# Designing a minibinder against an OmpA-like domain

The target is an OmpA-like domain-containing protein from Nitrospinota.

Target sequence: MKIEGHTDNAPIRTAHFPSNWELSASRAAEVARMLVTAGFPGEKLSIEGFAQYRPKIPNDSPQSRAVNRRIETVYQRGSVRKNMIDILRR

Starting binder sequence: GPDYFSMSKPYDPNAELDESRVMAGFARDLLQSPAFSILAYEYKDPEIEGLAEFFARALKSAAARAKDPELAAELRSLRREIREILEAMRQ

Backbone model:
Amino acid sequence: MKIEGHTDNAPIRTAHFPSNWELSASRAAEVARMLVTAGFPGEKLSIEGFAQYRPKIPNDSPQSRAVNRRIETVYQRGSVRKNMIDILRR
Amino acid sequence: GPDYFSMSKPYDPNAELDESRVMAGFARDLLQSPAFSILAYEYKDPEIEGLAEFFARALKSAAARAKDPELAAELRSLRREIREILEAMRQ
């Protein structure tokens, strides 16, 4: 399962992150920690930060920008699931 | 081949992430996903059953920790929907 961090196109607001790259990657990492703490197997997780370059919708309004500031958890059936099922059935 | 679906949660860049709100957002999108529904009801996919079991546990814990009563009630309602799916997958 991939955890994707995304930002809007506005300059970074926090002093802790040099760019939207660090912001998006850090938010994805925070969610990964939350999932592992809640019991999700960490070996099945990966994170990616996309900064502002993968908007869900155009950054045309404050409302659109709020939609783009998001974490997406992408479930990919097949490659990881198939391997785990095969291991468990052996 | 692999099937894809996503669970999405907007965040405030000026605030810390709230675990209970993150879990509610993901569970809501999961339950509205046609791909999840197909994998759960039609395929009774064991990996999807494991994911649903994870969410049932995570939503219970998040509901217990949520300070906002409306959020806690939403988390419990989302967990009930997940548990109904689990029961249907097991007959």

All structures and outcomes below are computed predictions, and no binding has been measured.

## 1. D3->N and S6->R

The variant with D3->N and S6->R looks like an improvement in predicted binding. In the binder's first strand, S6 only packs against target V74, whereas R6 also forms salt bridges with target E4 and E72. Binder N3 keeps the loop's backbone hydrogen bond to target R77. Charge pairing is the likeliest source of the gain, although neither replacement is tested alone. Both are carried forward.

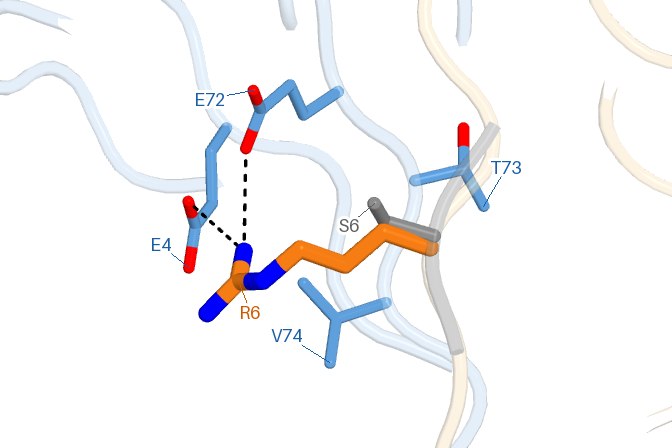
Binder S6->R beside target E4, E72 and V74, with the old side chain gray, the new one orange and target residues blue. The close-ups each come from a single predicted structure, whose polar contacts are dashed; the description keeps to bonds found in a majority of the models.

## 2. L39->A and E47->G

After L39->A and E47->G, the modelled interface is less stable than that of the best design so far. In the binder's second helix, alanine barely reaches target R77, against which leucine packs. In the third, glycine makes a backbone hydrogen bond to target Y75 but lacks glutamate's packing on target V80. Either truncation could be responsible, and neither is kept.

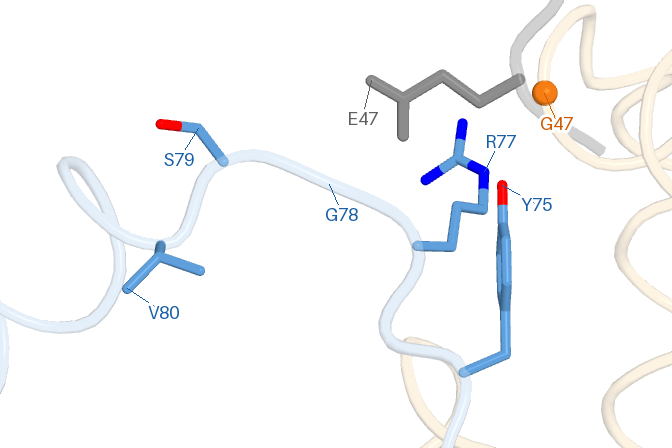
Binder E47->G near target Y75, R77 and V80.

## 3. Y43->W and E47->L

Together, Y43->W and E47->L are predicted to hurt binding. The larger W43 packs on target R77, but binder L39 loses its own contact there. Binder L47 moves its packing from target V80 to I85 and cannot supply glutamate's hydrogen bond to target Y75. The new packing may not repay these losses, and the pair is discarded.

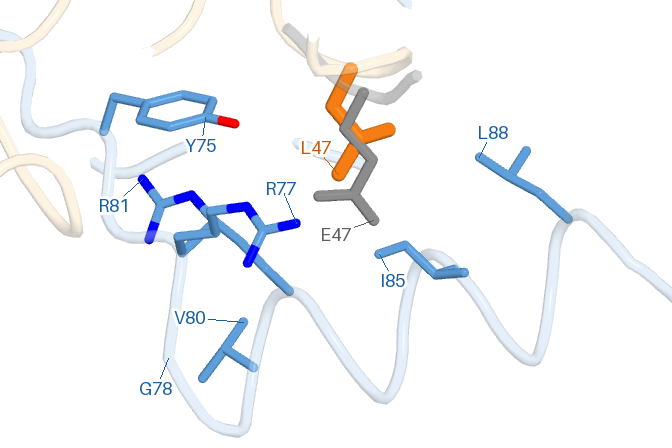
Binder E47->L among target Y75, V80 and I85.

## 4. M7->I and I48->V

The M7->I and I48->V variant has far weaker predicted binding than the best design so far. Binder I7 preserves the strand's backbone pairing with target T73, while the shorter V48 in the third helix scarcely touches target Y75. Lost packing is a plausible cause, though a branched side chain at position 7 may also fit poorly. Both replacements are dropped.

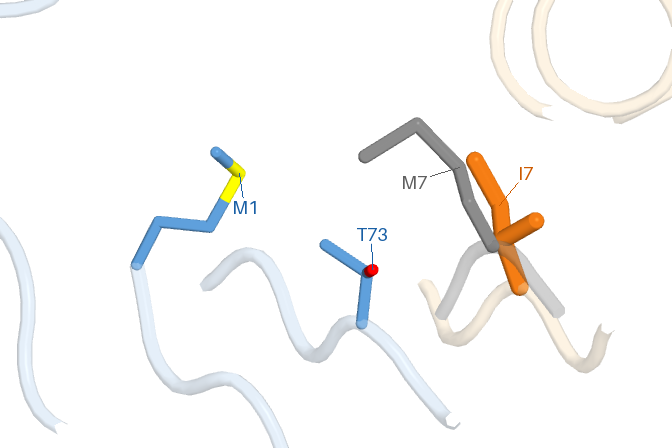
Binder M7->I beside target M1 and T73.

## 5. Y11->A

Y11->A looks like a large step backward in the model. In the loop after the binder's strand, tyrosine packs against target R27, R69, R70 and I71 and hydrogen-bonds to the backbone of target H6. Alanine retains only the backbone bond to target R69 and packing on R70. Tyrosine appears to be an anchor, combining a broad ring with a polar tip, and it stays.

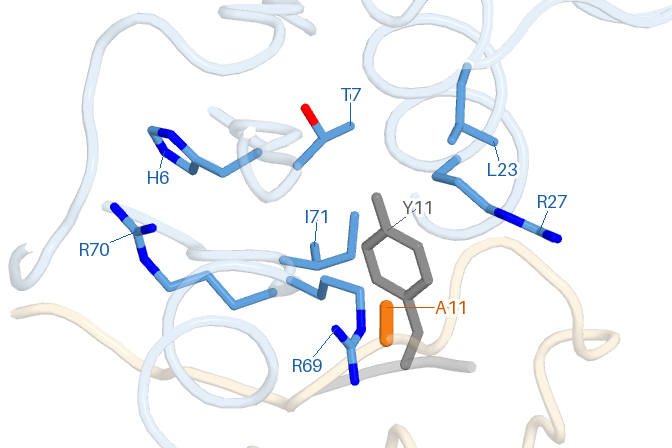
Binder Y11->A among target H6, R27, R69, R70 and I71.

## 6. P2->D

The interface after P2->D is predicted to be less stable. Near the binder's N-terminus, proline makes a backbone hydrogen bond to target R77, while aspartate makes no lasting target contact. Proline's rigidity may hold this loop in place, a benefit that a negative charge near arginine does not seem to replace. P2 is retained.

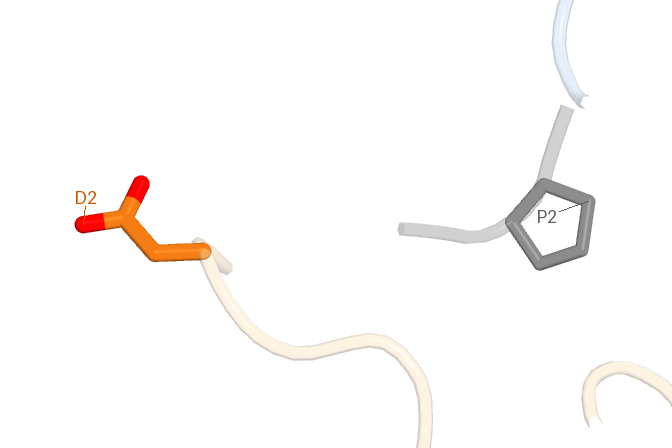
Binder P2->D, with the old binder laid onto the new pose and no target residue close enough to be drawn.

## 7. Y43->M

Y43->M seems neutral for predicted binding. Both side chains only graze target R77 from the binder's second helix, so the aromatic ring probably contributes little in this design. Binder D45 gains packing on target R77 without evident benefit, and the best design so far is unchanged.

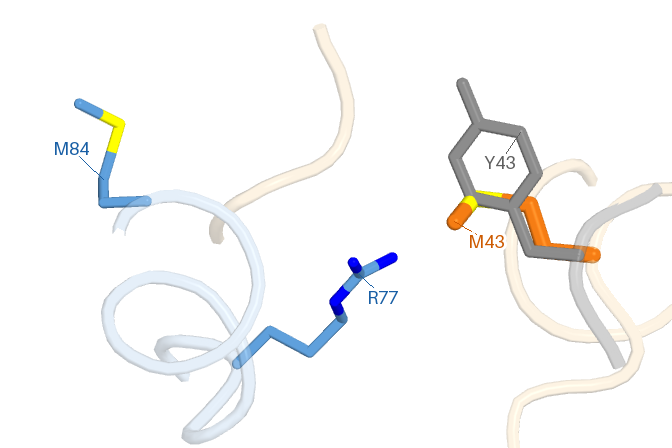
Binder Y43->M near target R77 and M84.

## 8. D18->K and F54->L

With D18->K and F54->L, computed binding is on par with the best design so far. Binder loop position 18 barely meets target M34 with either charge. In the third helix, F54 packs on target L35, A38, G39 and F40, whereas L54 reaches only F40. Neighboring binder F55 now also packs on target F40, which may compensate. Neither replacement is adopted.

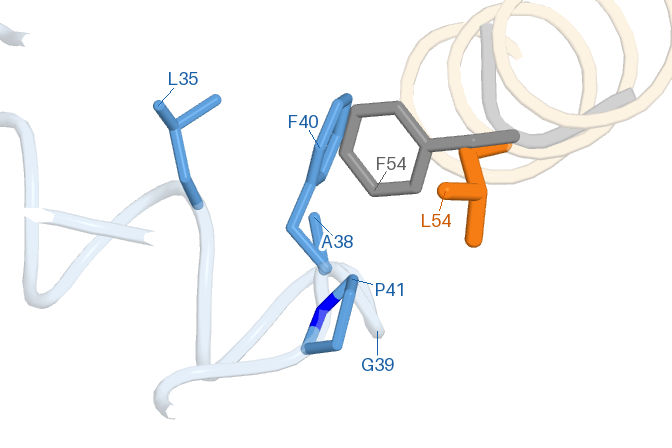
Binder F54->L beside target L35, A38, G39 and F40.

## 9. F5->S

In the prediction, F5->S looks like a major setback. Binder F5 both packs on target Y75 and pairs with its backbone. Serine loses both interactions and only brushes target T73 and V74. A large nonpolar side chain probably helps seat this end of the binder's strand, so phenylalanine stays.

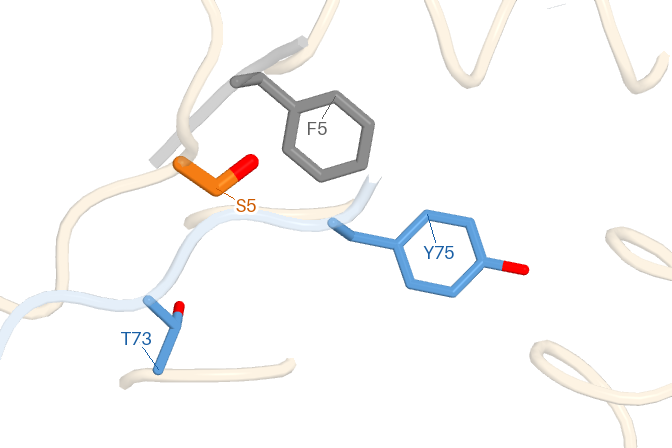
Binder F5->S beside target T73 and Y75.

## 10. L39->P and D45->P

L39->P and D45->P leave the modelled interface much less stable. Neither proline holds a target contact, so L39's packing and D45's salt bridge, both with target R77, disappear. Binder I48 also leaves target Y75. Proline lacks a backbone amide hydrogen and may distort the second helix or restrict the following loop. The variant is discarded.

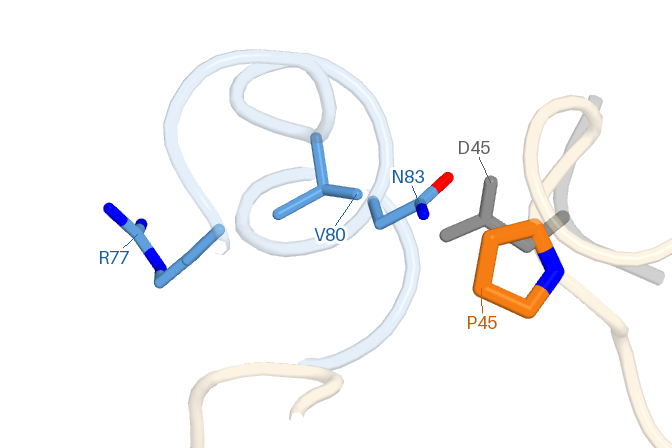
Binder D45->P near target R77, V80 and N83.

## 11. P10->N

P10->N is predicted to help binding. At the end of the binder's strand, proline lies only loosely against the target. Asparagine hydrogen-bonds to the backbone of target A66, V67 and R69, and binder L17 gains packing on target I71. An amide side chain can donate hydrogen bonds to exposed carbonyls, which proline cannot do, and this likely explains the gain. N10 joins the best design so far.

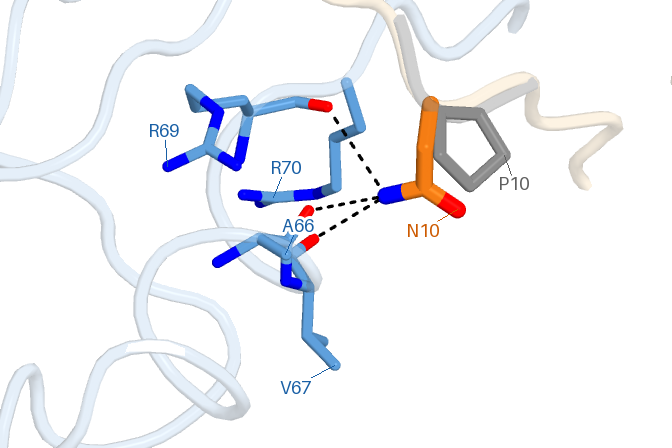
Binder P10->N beside target A66, V67, R69 and R70.

## 12. S8->N and V22->I

Predicted binding of the S8->N and V22->I variant is weaker than that of the best design so far. Binder N8 packs on target R70 and E72, which serine hardly touches. In the first helix, binder position 22 trades target M34 for V31, while binder L17 loses target I71. The added bulk may displace useful contacts, and neither replacement is kept.

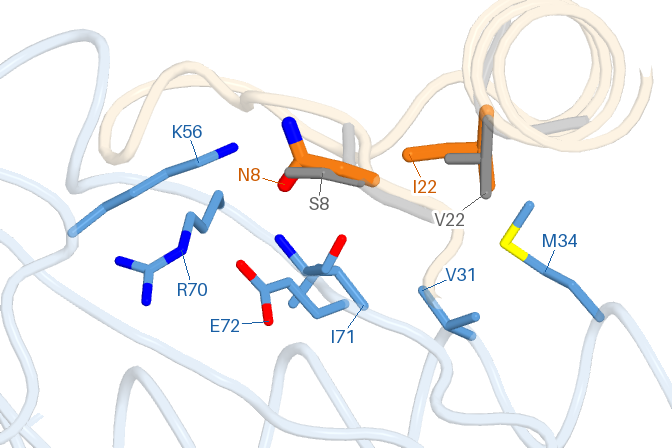
Binder S8->N and V22->I with target V31, M34, R70 and E72.

## 13. K9->R and E49->D

The K9->R and E49->D variant looks essentially unchanged in predicted binding. Binder position 9 still pairs with target I71 through its backbone, and D49 in the third helix keeps the packing and salt bridge with target R89. Both replacements conserve charge and contacts, consistent with the flat result. The best design so far stands.

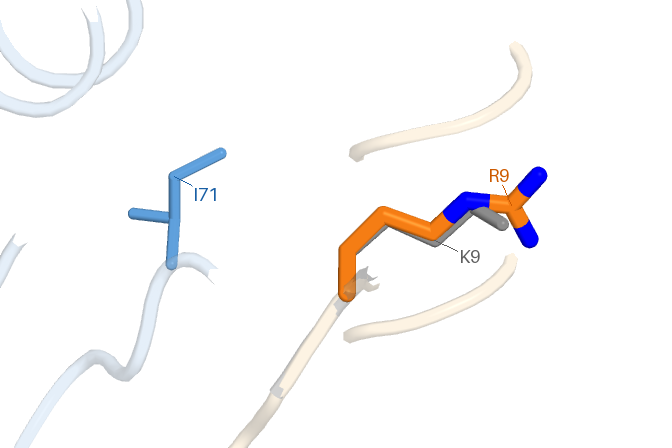
Binder K9->R beside target I71.

## 14. E16->Y

After E16->Y, the modelled interface is about as stable as before. This binder loop position barely touches target R27 as either glutamate or tyrosine, so neither the charge nor the ring seems to find a partner. Some contacts from the binder's third helix lapse without apparent cost. E16 remains.

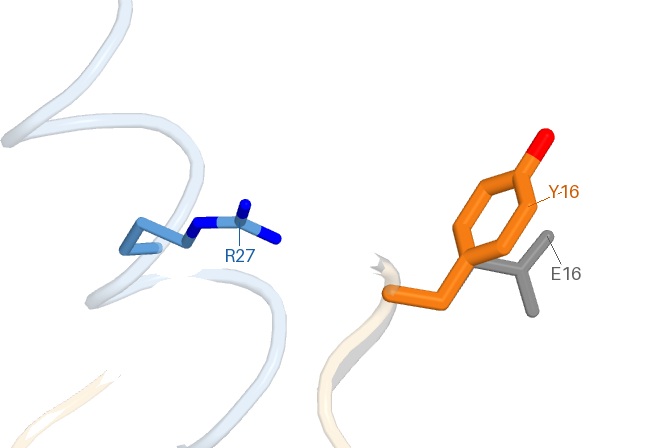
Binder E16->Y near target R27.

## 15. K9->R and D18->F

K9->R with D18->F is predicted to hurt binding severely. Binder R9 keeps its backbone pairing with target I71. Binder F18 gains packing on target E30 and V31, but binder D12, P13 and A15 lose their backbone hydrogen bonds to target R27. Since R9 is tolerated in variant 13, suspicion falls on F18, which may pull the loop out of position. The pair is dropped.

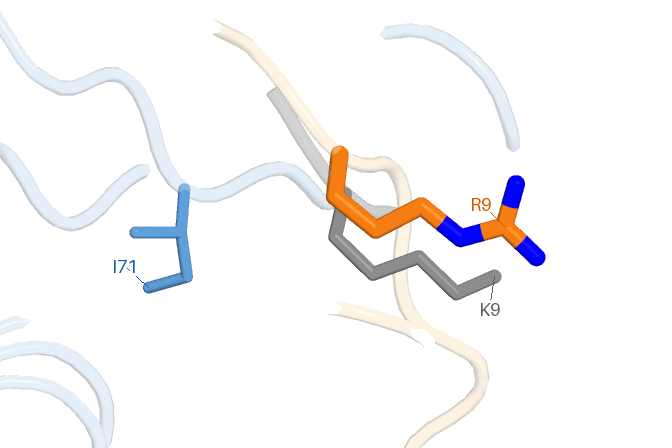
Binder K9->R next to target I71.

## 16. F5->E and R57->Q

For F5->E with R57->Q, computed binding falls far below the best design so far. Binder E5 keeps the backbone pairing with target Y75 but no longer packs against it. In the third helix, Q57 loses arginine's packing and hydrogen bonds to target L88 and R90. The result agrees with a need for nonpolar bulk at position 5, but either loss could contribute. Neither replacement is retained.

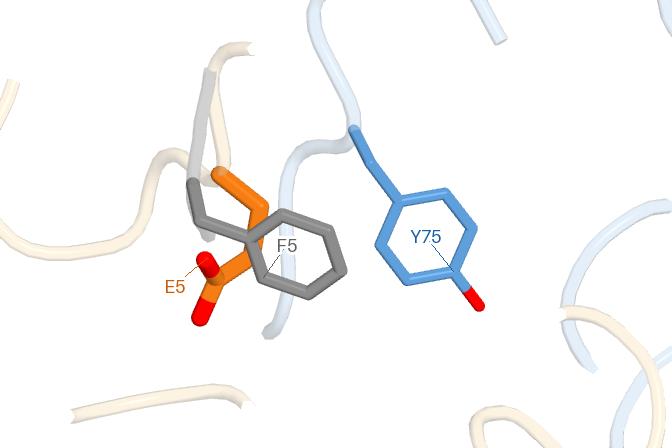
Binder F5->E beside target Y75.

## 17. I48->F

I48->F looks like a step backward in the model. Although larger, phenylalanine barely touches target Y75, on which isoleucine packs, and binder E47 loses packing on target G78 and I85. Valine also makes poor contact in variant 4, suggesting that this site depends on shape as well as hydrophobicity. I48 stays.

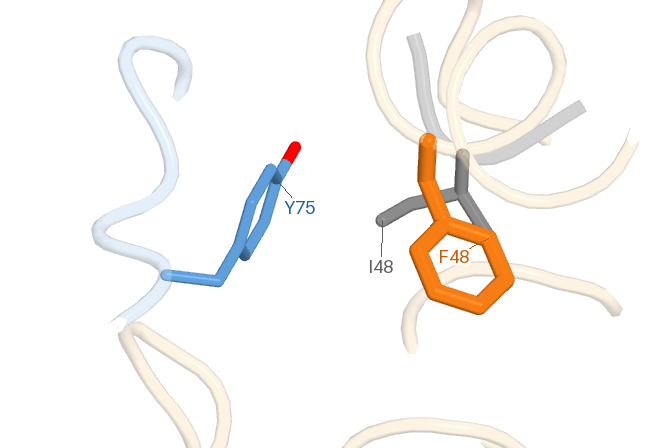
Binder I48->F beside target Y75.

## 18. F5->L and M7->R

With F5->L and M7->R, the interface is predicted to be far less stable. Both binder positions keep their backbone pairing, with target Y75 and T73 respectively, and L5 still packs on Y75. These contacts do not explain so large a loss. A smaller side chain at position 5 or a poorly accommodated charge at position 7 could be responsible. Both are discarded.

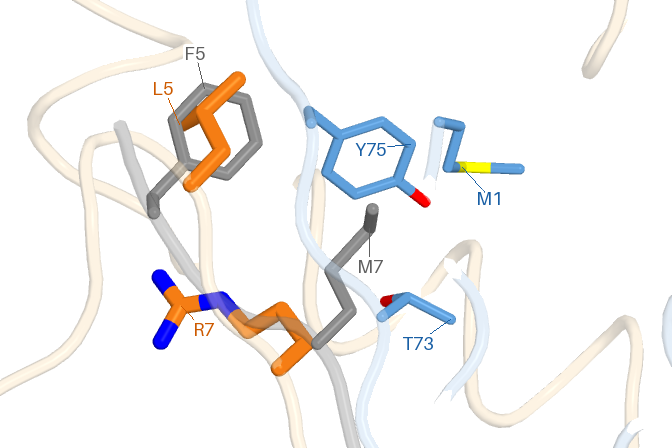
Binder F5->L and M7->R with target M1, T73 and Y75.

## 19. Y4->D and K9->Y

Y4->D with K9->Y is predicted to strengthen binding. Binder D4 keeps the packing on target Q76 and adds a hydrogen bond to the backbone of target R77, while Y9 preserves the pairing with target I71. Binder N3 exchanges its backbone bond to target R77 for packing, and binder L39 and Y43 gain contact with target V80. A better-seated N-terminal loop may be the reason, though the replacements are not tested separately. Both are carried forward.

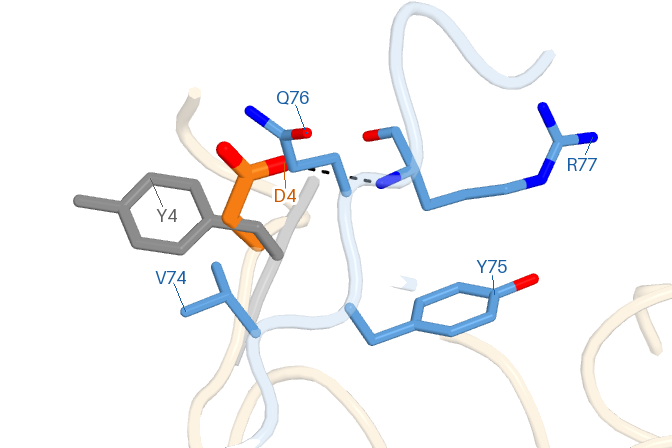
Binder Y4->D beside target Y75, Q76 and R77.

## The resulting design

The best design overall carries D3->N, Y4->D, S6->R, K9->Y and P10->N. It is predicted to bind far better than the starting design, and its interface is modelled with confidence.

Final binder sequence: GPNDFRMSYNYDPNAELDESRVMAGFARDLLQSPAFSILAYEYKDPEIEGLAEFFARALKSAAARAKDPELAAELRSLRREIREILEAMRQ

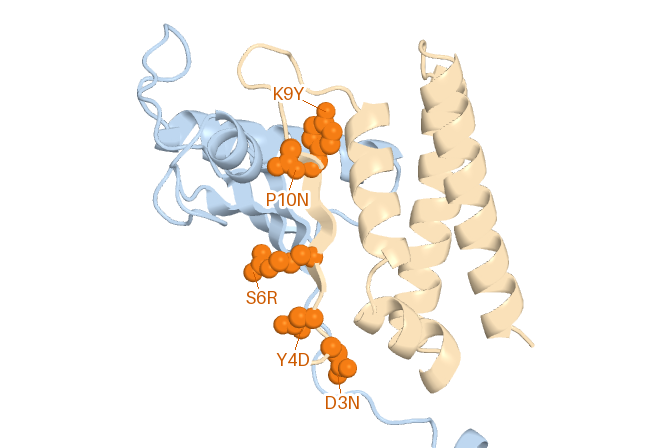
The final complex, with the target pale blue, the binder pale orange and side chains that differ from the start as orange spheres.

## What this target wants from a binder

The predictions favor a binder strand whose positions 5, 7 and 9 pair through their backbones with target Y75, T73 and I71. Binder F5 and Y11 appear to anchor its ends, the first through nonpolar packing and the second through both packing and hydrogen bonding. Methionine is the safest choice at position 7, although its alternatives are tested only in pairs.

Polar side chains are favored where they meet a specific partner. The clearest case is asparagine at binder position 10, facing the backbone of target A66, V67 and R69. Arginine at position 6, opposite target E4 and E72, and aspartate at position 4, beside the backbone of target R77, each belong to a favorable pair of replacements.

Around the strand, the models favor keeping binder P2, isoleucine at position 48 against target Y75, and L39 with the acidic D45 and E47 around target R77. Binder positions 9, 16, 43 and 54 appear more tolerant.

The predictions argue against small or polar side chains in place of the aromatic anchors, prolines introduced together at binder positions 39 and 45, and probably a bulky ring at position 18. Added packing is not enough on its own: several variants gain a contact, lose established ones and are predicted to bind less well.